The target is a ProQ/FinO domain-containing protein from the Rhizobium/Agrobacterium group.

Target sequence: MTENSTTETSKPWRLSKGPITANAYDLKKAEAINALLGSPAGILPTSESDPILPFAIGLFETFKSRLRDDATPTQLRRATAIYTHAKNYLLACAQPDSMRHDIDGRPVAPVSEEDRLSSQLRFADILRSRKLLQTDASAQGDDAASRQPEPAAADAPQN

Starting minibinder: NFSFKLDKDNLKFLKALEKLIEESQKKGASKEEFLDAADKLYEAYYKKGKLSKDGEYLYFRIVYSYLQDDNDDSFENRKQVVQDIIKENQ

This is the structural model for those sequences.
């Protein structure tokens, strides 16, 4: 038993050397939030080089105060839920040095250890579901018979 | 092996969500009709304090994340996901 056994390396998710950056799906979700606001929020990514920044506790009320007159709190709740339950948002929260940010993208507090751990579980849940859709995750070591040529280990496929 | 810790109320919610998915599929519900009905079911449990944070996550995971990601957004896929989660937690 060479290292401390269970915690850091026992999960299928990854530590990131730099910020978790938005992909095209994340940008579409962020754009859906911004479209409900009177002006874009600095915390939200607008290009694939932009980081995914975990939201401060209570940020929903700040978004709500910026809603356009023709937008509703229900639309905002749905749009923010879609963004914050996405794979890369959860991965950003899961990092050991993750921070919560205000509406302008400024760090204001660490993500709690409890929330980091739950984000790790939820990220792993998403990866497990993607392996089921690709028809095989049990192929770690065997993928001869049932495996497709592309492992889809990457990424944000539109499928 | 990751599994959620879901008490009986959260499992009951997920079973109700599974039934709603099946009924929506049978009647050919539109996307908006399904989302509205699902949100009503979610809010009924949420307002009574019957959903844990994991139950809330799973609701959005089943209903909303598949709509906005690269996954199949069919009722059949949503049904399969919720059934797998229920099976793992019984």
């Amino acid at each position: 038993m060479t290292e401390n056994s269970t915690t850091e390396t026992s999960k299928p998710w990854r530590l990131s050397k730099g910020p978790i950056t938005a992909n095209a799906y994340d940008l579409k979700k962020a754009e859906a939030i911004n479209a409900l606001l009177g002006s874009p929020a600095g915390i939200l990514p607008t290009s694939e080089s932009d980081p995914i920044l975990p939201f401060a506790i209570g940020l929903f009320e700040t978004f709500k105060s910026r809603l356009r007159d023709d937008a509703t709190p229900t639309q905002l709740r749905r749009a923010t839920a879609i963004y914050t339950h996405a794979k890369n948002y959860l991965l950003a929260c899961a990092q050991p040095d993750s921070m919560r940010h205000d509406i302008d993208g400024r760090p204001v507090a660490p993500v709690s250890e409890e929330d980091r751990l739950s984000s790790q579980l939820r990220f792993a849940d998403i990866l497990r579901s993607r392996k089921l859709l690709q028809t095989d995750a049990s192929a770690q070591g065997d993928d001869a018979a049932s495996r497709q040529p592309e492992p889809a280990a990457a990424d944000a496929p539109q499928n | 092996n990751f599994s959620f810790k879901l008490d009986k109320d959260n499992l009951k919610f997920l079973k109700a969500l599974e039934k709603l998915i099946e009924e929506s599929q049978k009647k050919g519900a539109s996307k908006e009709e399904f989302l509205d009905a699902a949100d009503k079911l979610y809010e009924a449990y949420y307002k009574k304090g019957k959903l844990s944070k994991d139950g809330e996550y799973l609701y959005f995971r089943i209903v909303y994340s598949y709509l906005q990601d690269d996954n199949d957004d069919s009722f059949e896929n949503r049904k399969q996901v919720v059934q797998d989660i229920i099976k793992e937690n019984q």

Every structure and binding effect described here is computed, not measured.

Is F2V/L58A likely to make the binder stickier toward the target? Result: No, likely less sticky. Binder loop residue F2 rests on target L121 and A124, whereas the smaller valine reaches only L121. The binder shifts, losing its D54 salt bridge to target R122. Position 58, in binder helix 3, makes no steady contact either way.

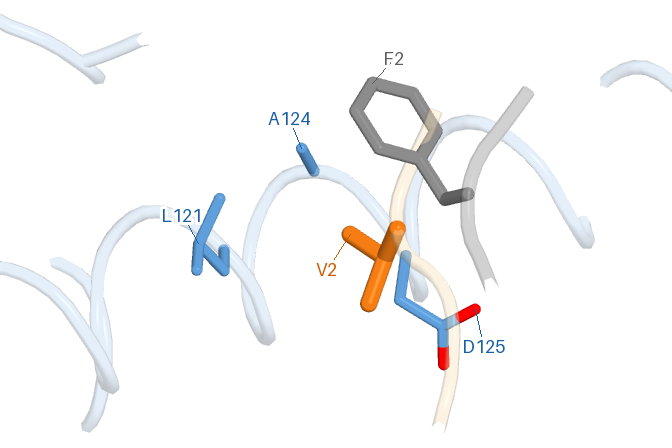
F2V near target L121, A124 and D125, with the old side chain gray, the new one orange and target residues blue. In every panel, a dashed line is a polar contact in that particular model; some don't hold up in repeat predictions, and the text doesn't count them.

Does F60Y/Q68D improve or worsen binding? Result: Neither; the prediction looks neutral. In helix 3, tyrosine keeps F60's packing against target A81 and H85 and adds a hydrogen bond to R77, without evident benefit. Residue 68 only grazes target K29, before and after. The starting design remains the baseline.

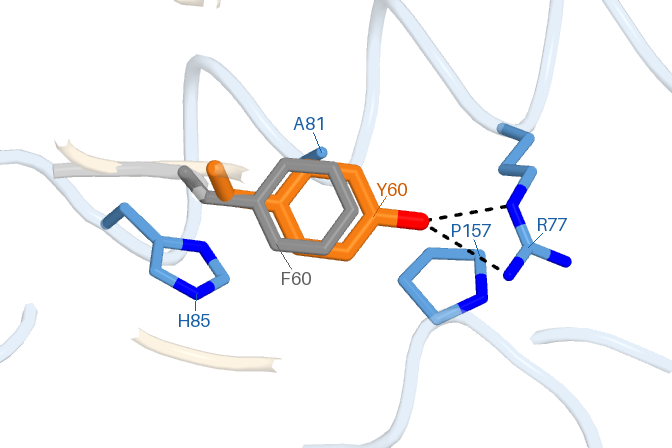
F60Y with target R77, A81 and H85.

Would R61M/S65N outcompete the baseline? Result: Yes, it is predicted to, and it becomes the new baseline. Both changes lie in helix 3. R61 forms a salt bridge with target D125 and a hydrogen bond with S129; methionine instead lies against nonpolar I126. S65 has no steady partner, but the longer asparagine hydrogen-bonds to target K29 and the H85 backbone. The pose shifts, bringing binder S3 to D125 and Y66 to S129. Either change could be responsible.

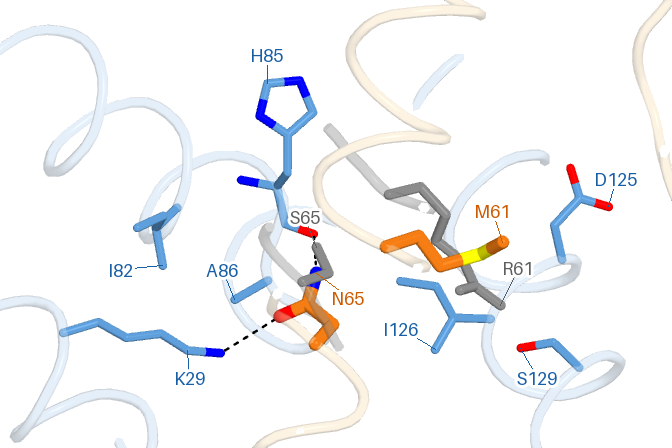
R61M/S65N with target K29, H85, D125, I126 and S129.

What binding outcome is expected for D39T/E43A? Result: Likely severely impaired. These helix 2 acids form salt bridges, D39 with target R78 and E43 with R77. The variant has no reliable modelled pose, perhaps because neither replacement offers the arginines a negative charge.

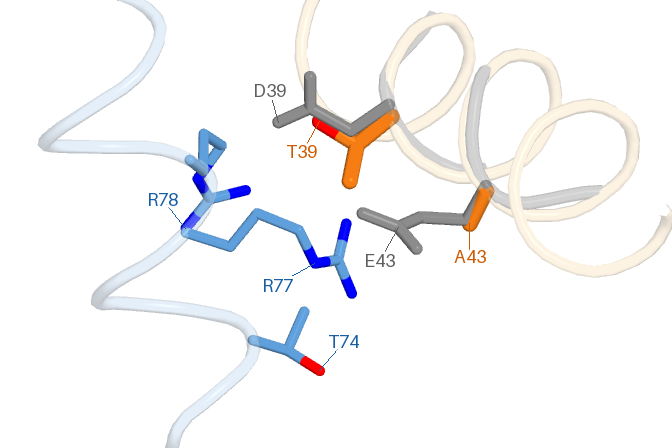
D39T/E43A with target T74, R77 and R78.

Is E43R/Y64L a better, worse or equivalent binder? Result: A much worse one, by prediction. Arginine replaces the salt bridge to target R77 with a nearby like charge, which probably repels. In helix 3, L64 keeps tyrosine's contact with target I82 and adds H85, but the binder moves and its Y66 loses packing on S129 and L133.

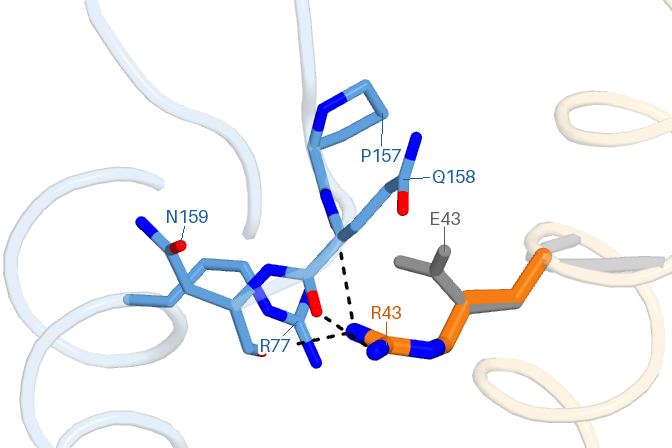
E43R beside target R77.

Is E56M/N77K likely to make the binder stickier? Result: No, likely far less sticky. In the baseline, E56 in helix 3 only brushes target H85, and N77 in helix 4 rests on L133. The variant cannot be placed confidently, and these modest contacts do not explain so large a loss.

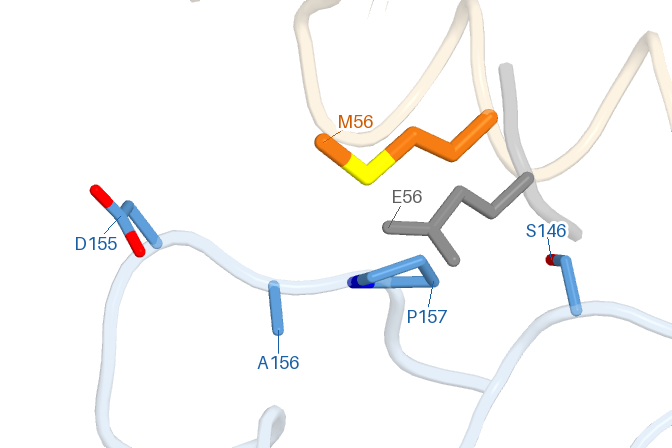
E56M with target D155, A156 and P157.

Does Y42F/Q68M improve or worsen binding? Result: It worsens predicted binding sharply. Q68 packs against target Y25 and makes a backbone hydrogen bond with it, while methionine scarcely reaches it. In helix 2, Y42's faint contact with target R77 disappears, as do those of neighboring E43 and Y46. Losses at both sites may add up.

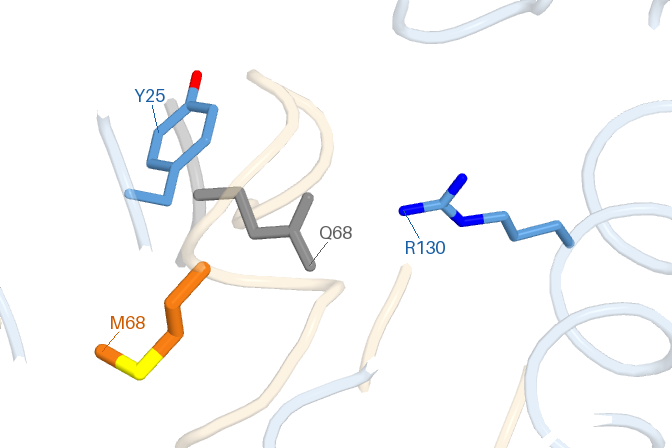
Q68M with target Y25 and R130.

Would E43P/Y66W outcompete the baseline? Result: No, it would plausibly lose. Proline gives up the salt bridge to target R77 and may distort helix 2. In helix 3, Y66 hydrogen-bonds to target S129 and packs against S129, R130 and L133, whereas the bulkier tryptophan finds no steady contact in the shifted pose.

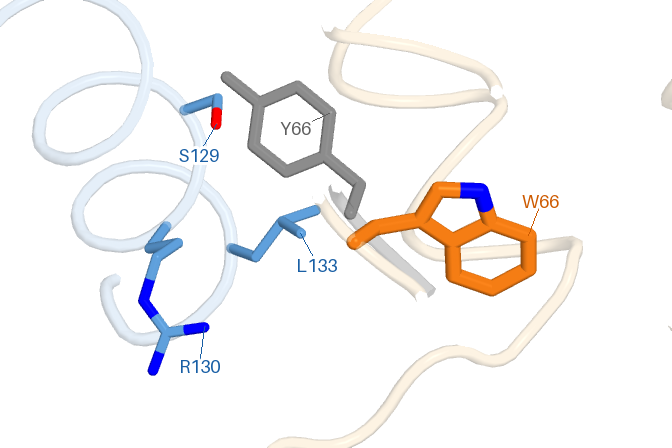
Y66W with target S129, R130 and L133.

What outcome is expected for Y57W/Q68D? Result: Likely improved, and both changes enter the baseline. In helix 3, Y57 touches target H85, R122 and I126. Tryptophan's larger ring keeps these, adds L90 and D125, and trades a hydrogen bond to the R122 backbone for one to D125. D68 stays against target Y25 and forms a salt bridge with K29. Q68D was part of a neutral step earlier, when it hardly reached K29, so its value may depend on context.

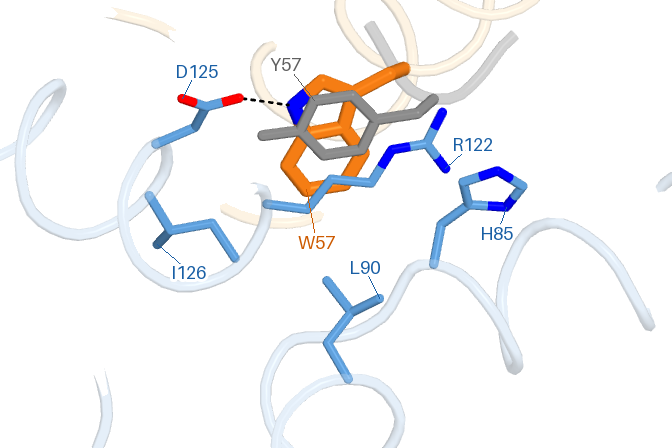
Y57W with target H85, L90, R122, D125 and I126.

Is F2V/K53Y better, worse or equivalent? Result: Far worse in the model. Binder F2 now spreads across target D125, R128, S129 and L132, while valine merely skims R128, and neighboring S3 loses its contacts too. In helix 3, Y53 packs on and hydrogen-bonds to target R122, which lysine hardly reached. Both steps containing F2V fare poorly, suggesting that the large ring matters.

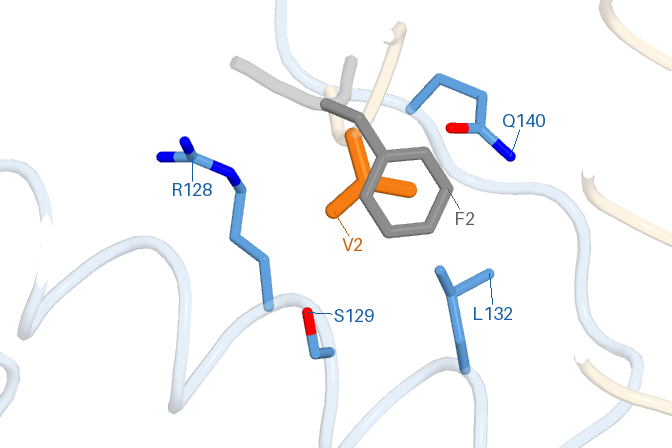
F2V with target R128, S129 and L132.

Is Y66L/D72E likely to make the binder stickier? Result: No, likely unchanged, so the baseline stands. Leucine exchanges Y66's hydrogen bond to target S129 and contact with L133 for packing on S129 and R130. In the following loop, E72 loses aspartate's salt bridge to R130. A restored bridge between binder D54 and target R122 may help compensate.

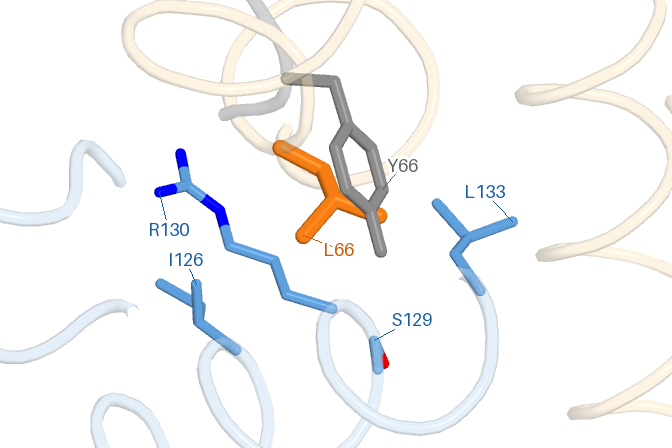
Y66L with target S129, R130 and L133.

Does W57Y/D68F improve or worsen binding? Result: It is predicted to worsen it. Tyrosine keeps target H85 and R122 but gives up L90, D125 and I126. F68 loses target Y25 and K29, though binder D69 takes over both. That substitution hints that the smaller ring at 57 carries the cost, but the changes are not tested separately.

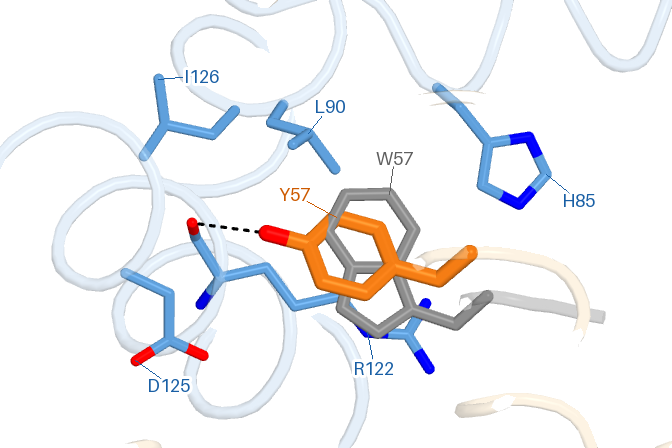
W57Y with target H85, L90, R122, D125 and I126.

Would F60L/D68L outcompete the baseline? Result: No, it would probably lose. F60 covers target A81, I82 and H85, while leucine touches only H85. Uncharged L68 leaves Y25 for I82 and has only a backbone hydrogen bond to K29 in place of the salt bridge. The shifted binder also loses its contacts with target R77.

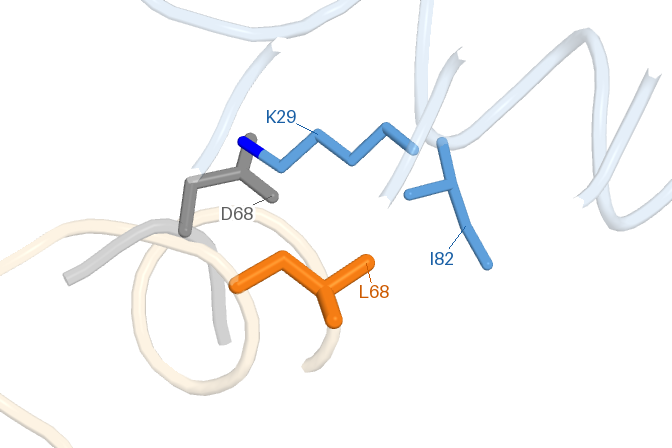
D68L with target K29 and I82.

What outcome is expected for F4P/D70P? Result: Likely comparable to the baseline, which is kept. These binder loop changes remove F4's packing on target D125 and D70's hydrogen bond to Y25, and S3 also lets go. Those contacts appear expendable here, perhaps offset as binder D54 regains target R122.

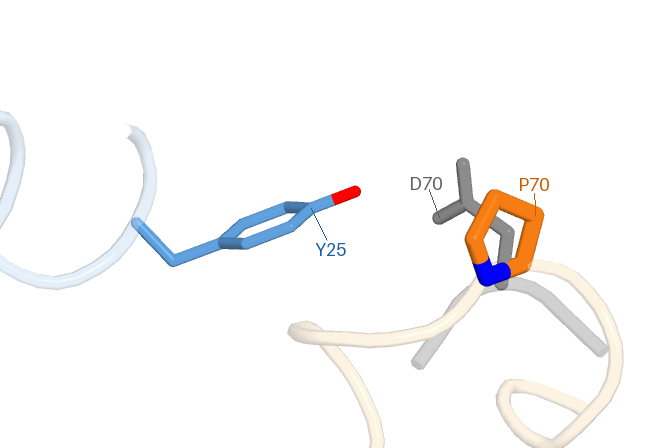
D70P beside target Y25.

Is S3T/D68A better, worse or equivalent? Result: Predicted to be worse. Binder S3 touches target L121 and hydrogen-bonds to D125; threonine does neither. Alanine still meets target Y25 but cannot pair with K29. Since S3's contacts vanished harmlessly in the previous step, the lost charge is the likelier cause, though that is an inference.

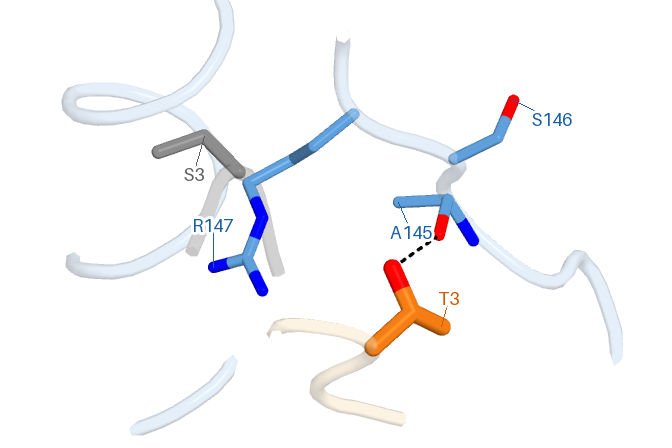
S3T with target A145, S146 and R147.

Is N1Q/D70N likely to make the binder stickier? Result: No, likely unchanged, and neither change is kept. The binder's first residue only brushes target R128 in either form. N70 drops the hydrogen bond to target Y25, which again seems dispensable.

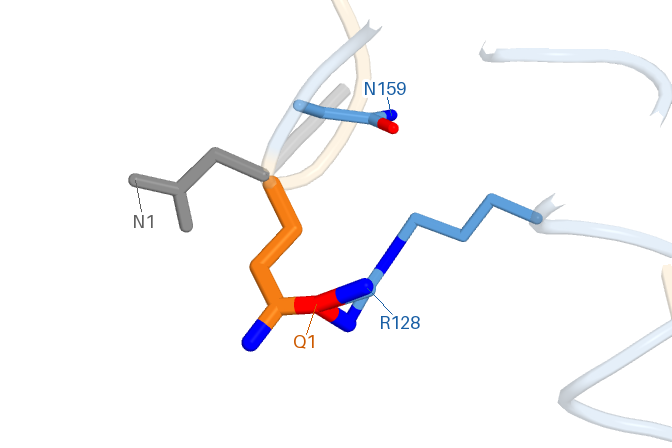
N1Q near target R128.

The best design carries Y57W/R61M/S65N/Q68D. It has a confidently modelled interface and is predicted to bind far better than the start.

Final sequence: NFSFKLDKDNLKFLKALEKLIEESQKKGASKEEFLDAADKLYEAYYKKGKLSKDGEWLYFMIVYNYLDDDNDDSFENRKQVVQDIIKENQ

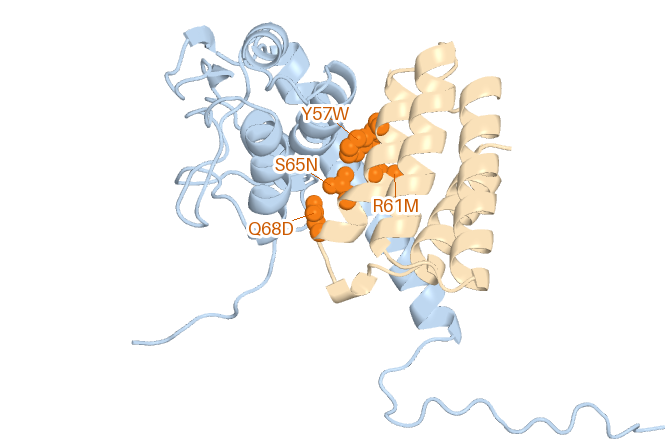
The final complex, with the target pale blue, the binder pale orange and side chains that differ from the start as orange spheres.

The predictions favor a binder whose helix 3 lays large side chains against the target's helices: tryptophan at 57 across H85, L90, R122, D125 and I126, an aromatic ring at 60 over A81 and H85, and methionine at 61 on I126. Asparagine at 65 supplies a hydrogen bond to the H85 backbone, and phenylalanine at binder position 2 covers the stretch from D125 to L132. Around this packing, they favor acids facing the target's positive charges, especially binder E43 at R77 and D68 at K29, with D39 beside R78.

The predictions disfavor shrinking the rings at binder positions 2, 57 and 60, removing those acids, or placing a positive charge opposite target R77. Position 66 appears to accept tyrosine or leucine more readily than tryptophan, while positions 1, 4, 70 and 72 look tolerant. Because every step pairs changes, these preferences for individual positions remain inferences.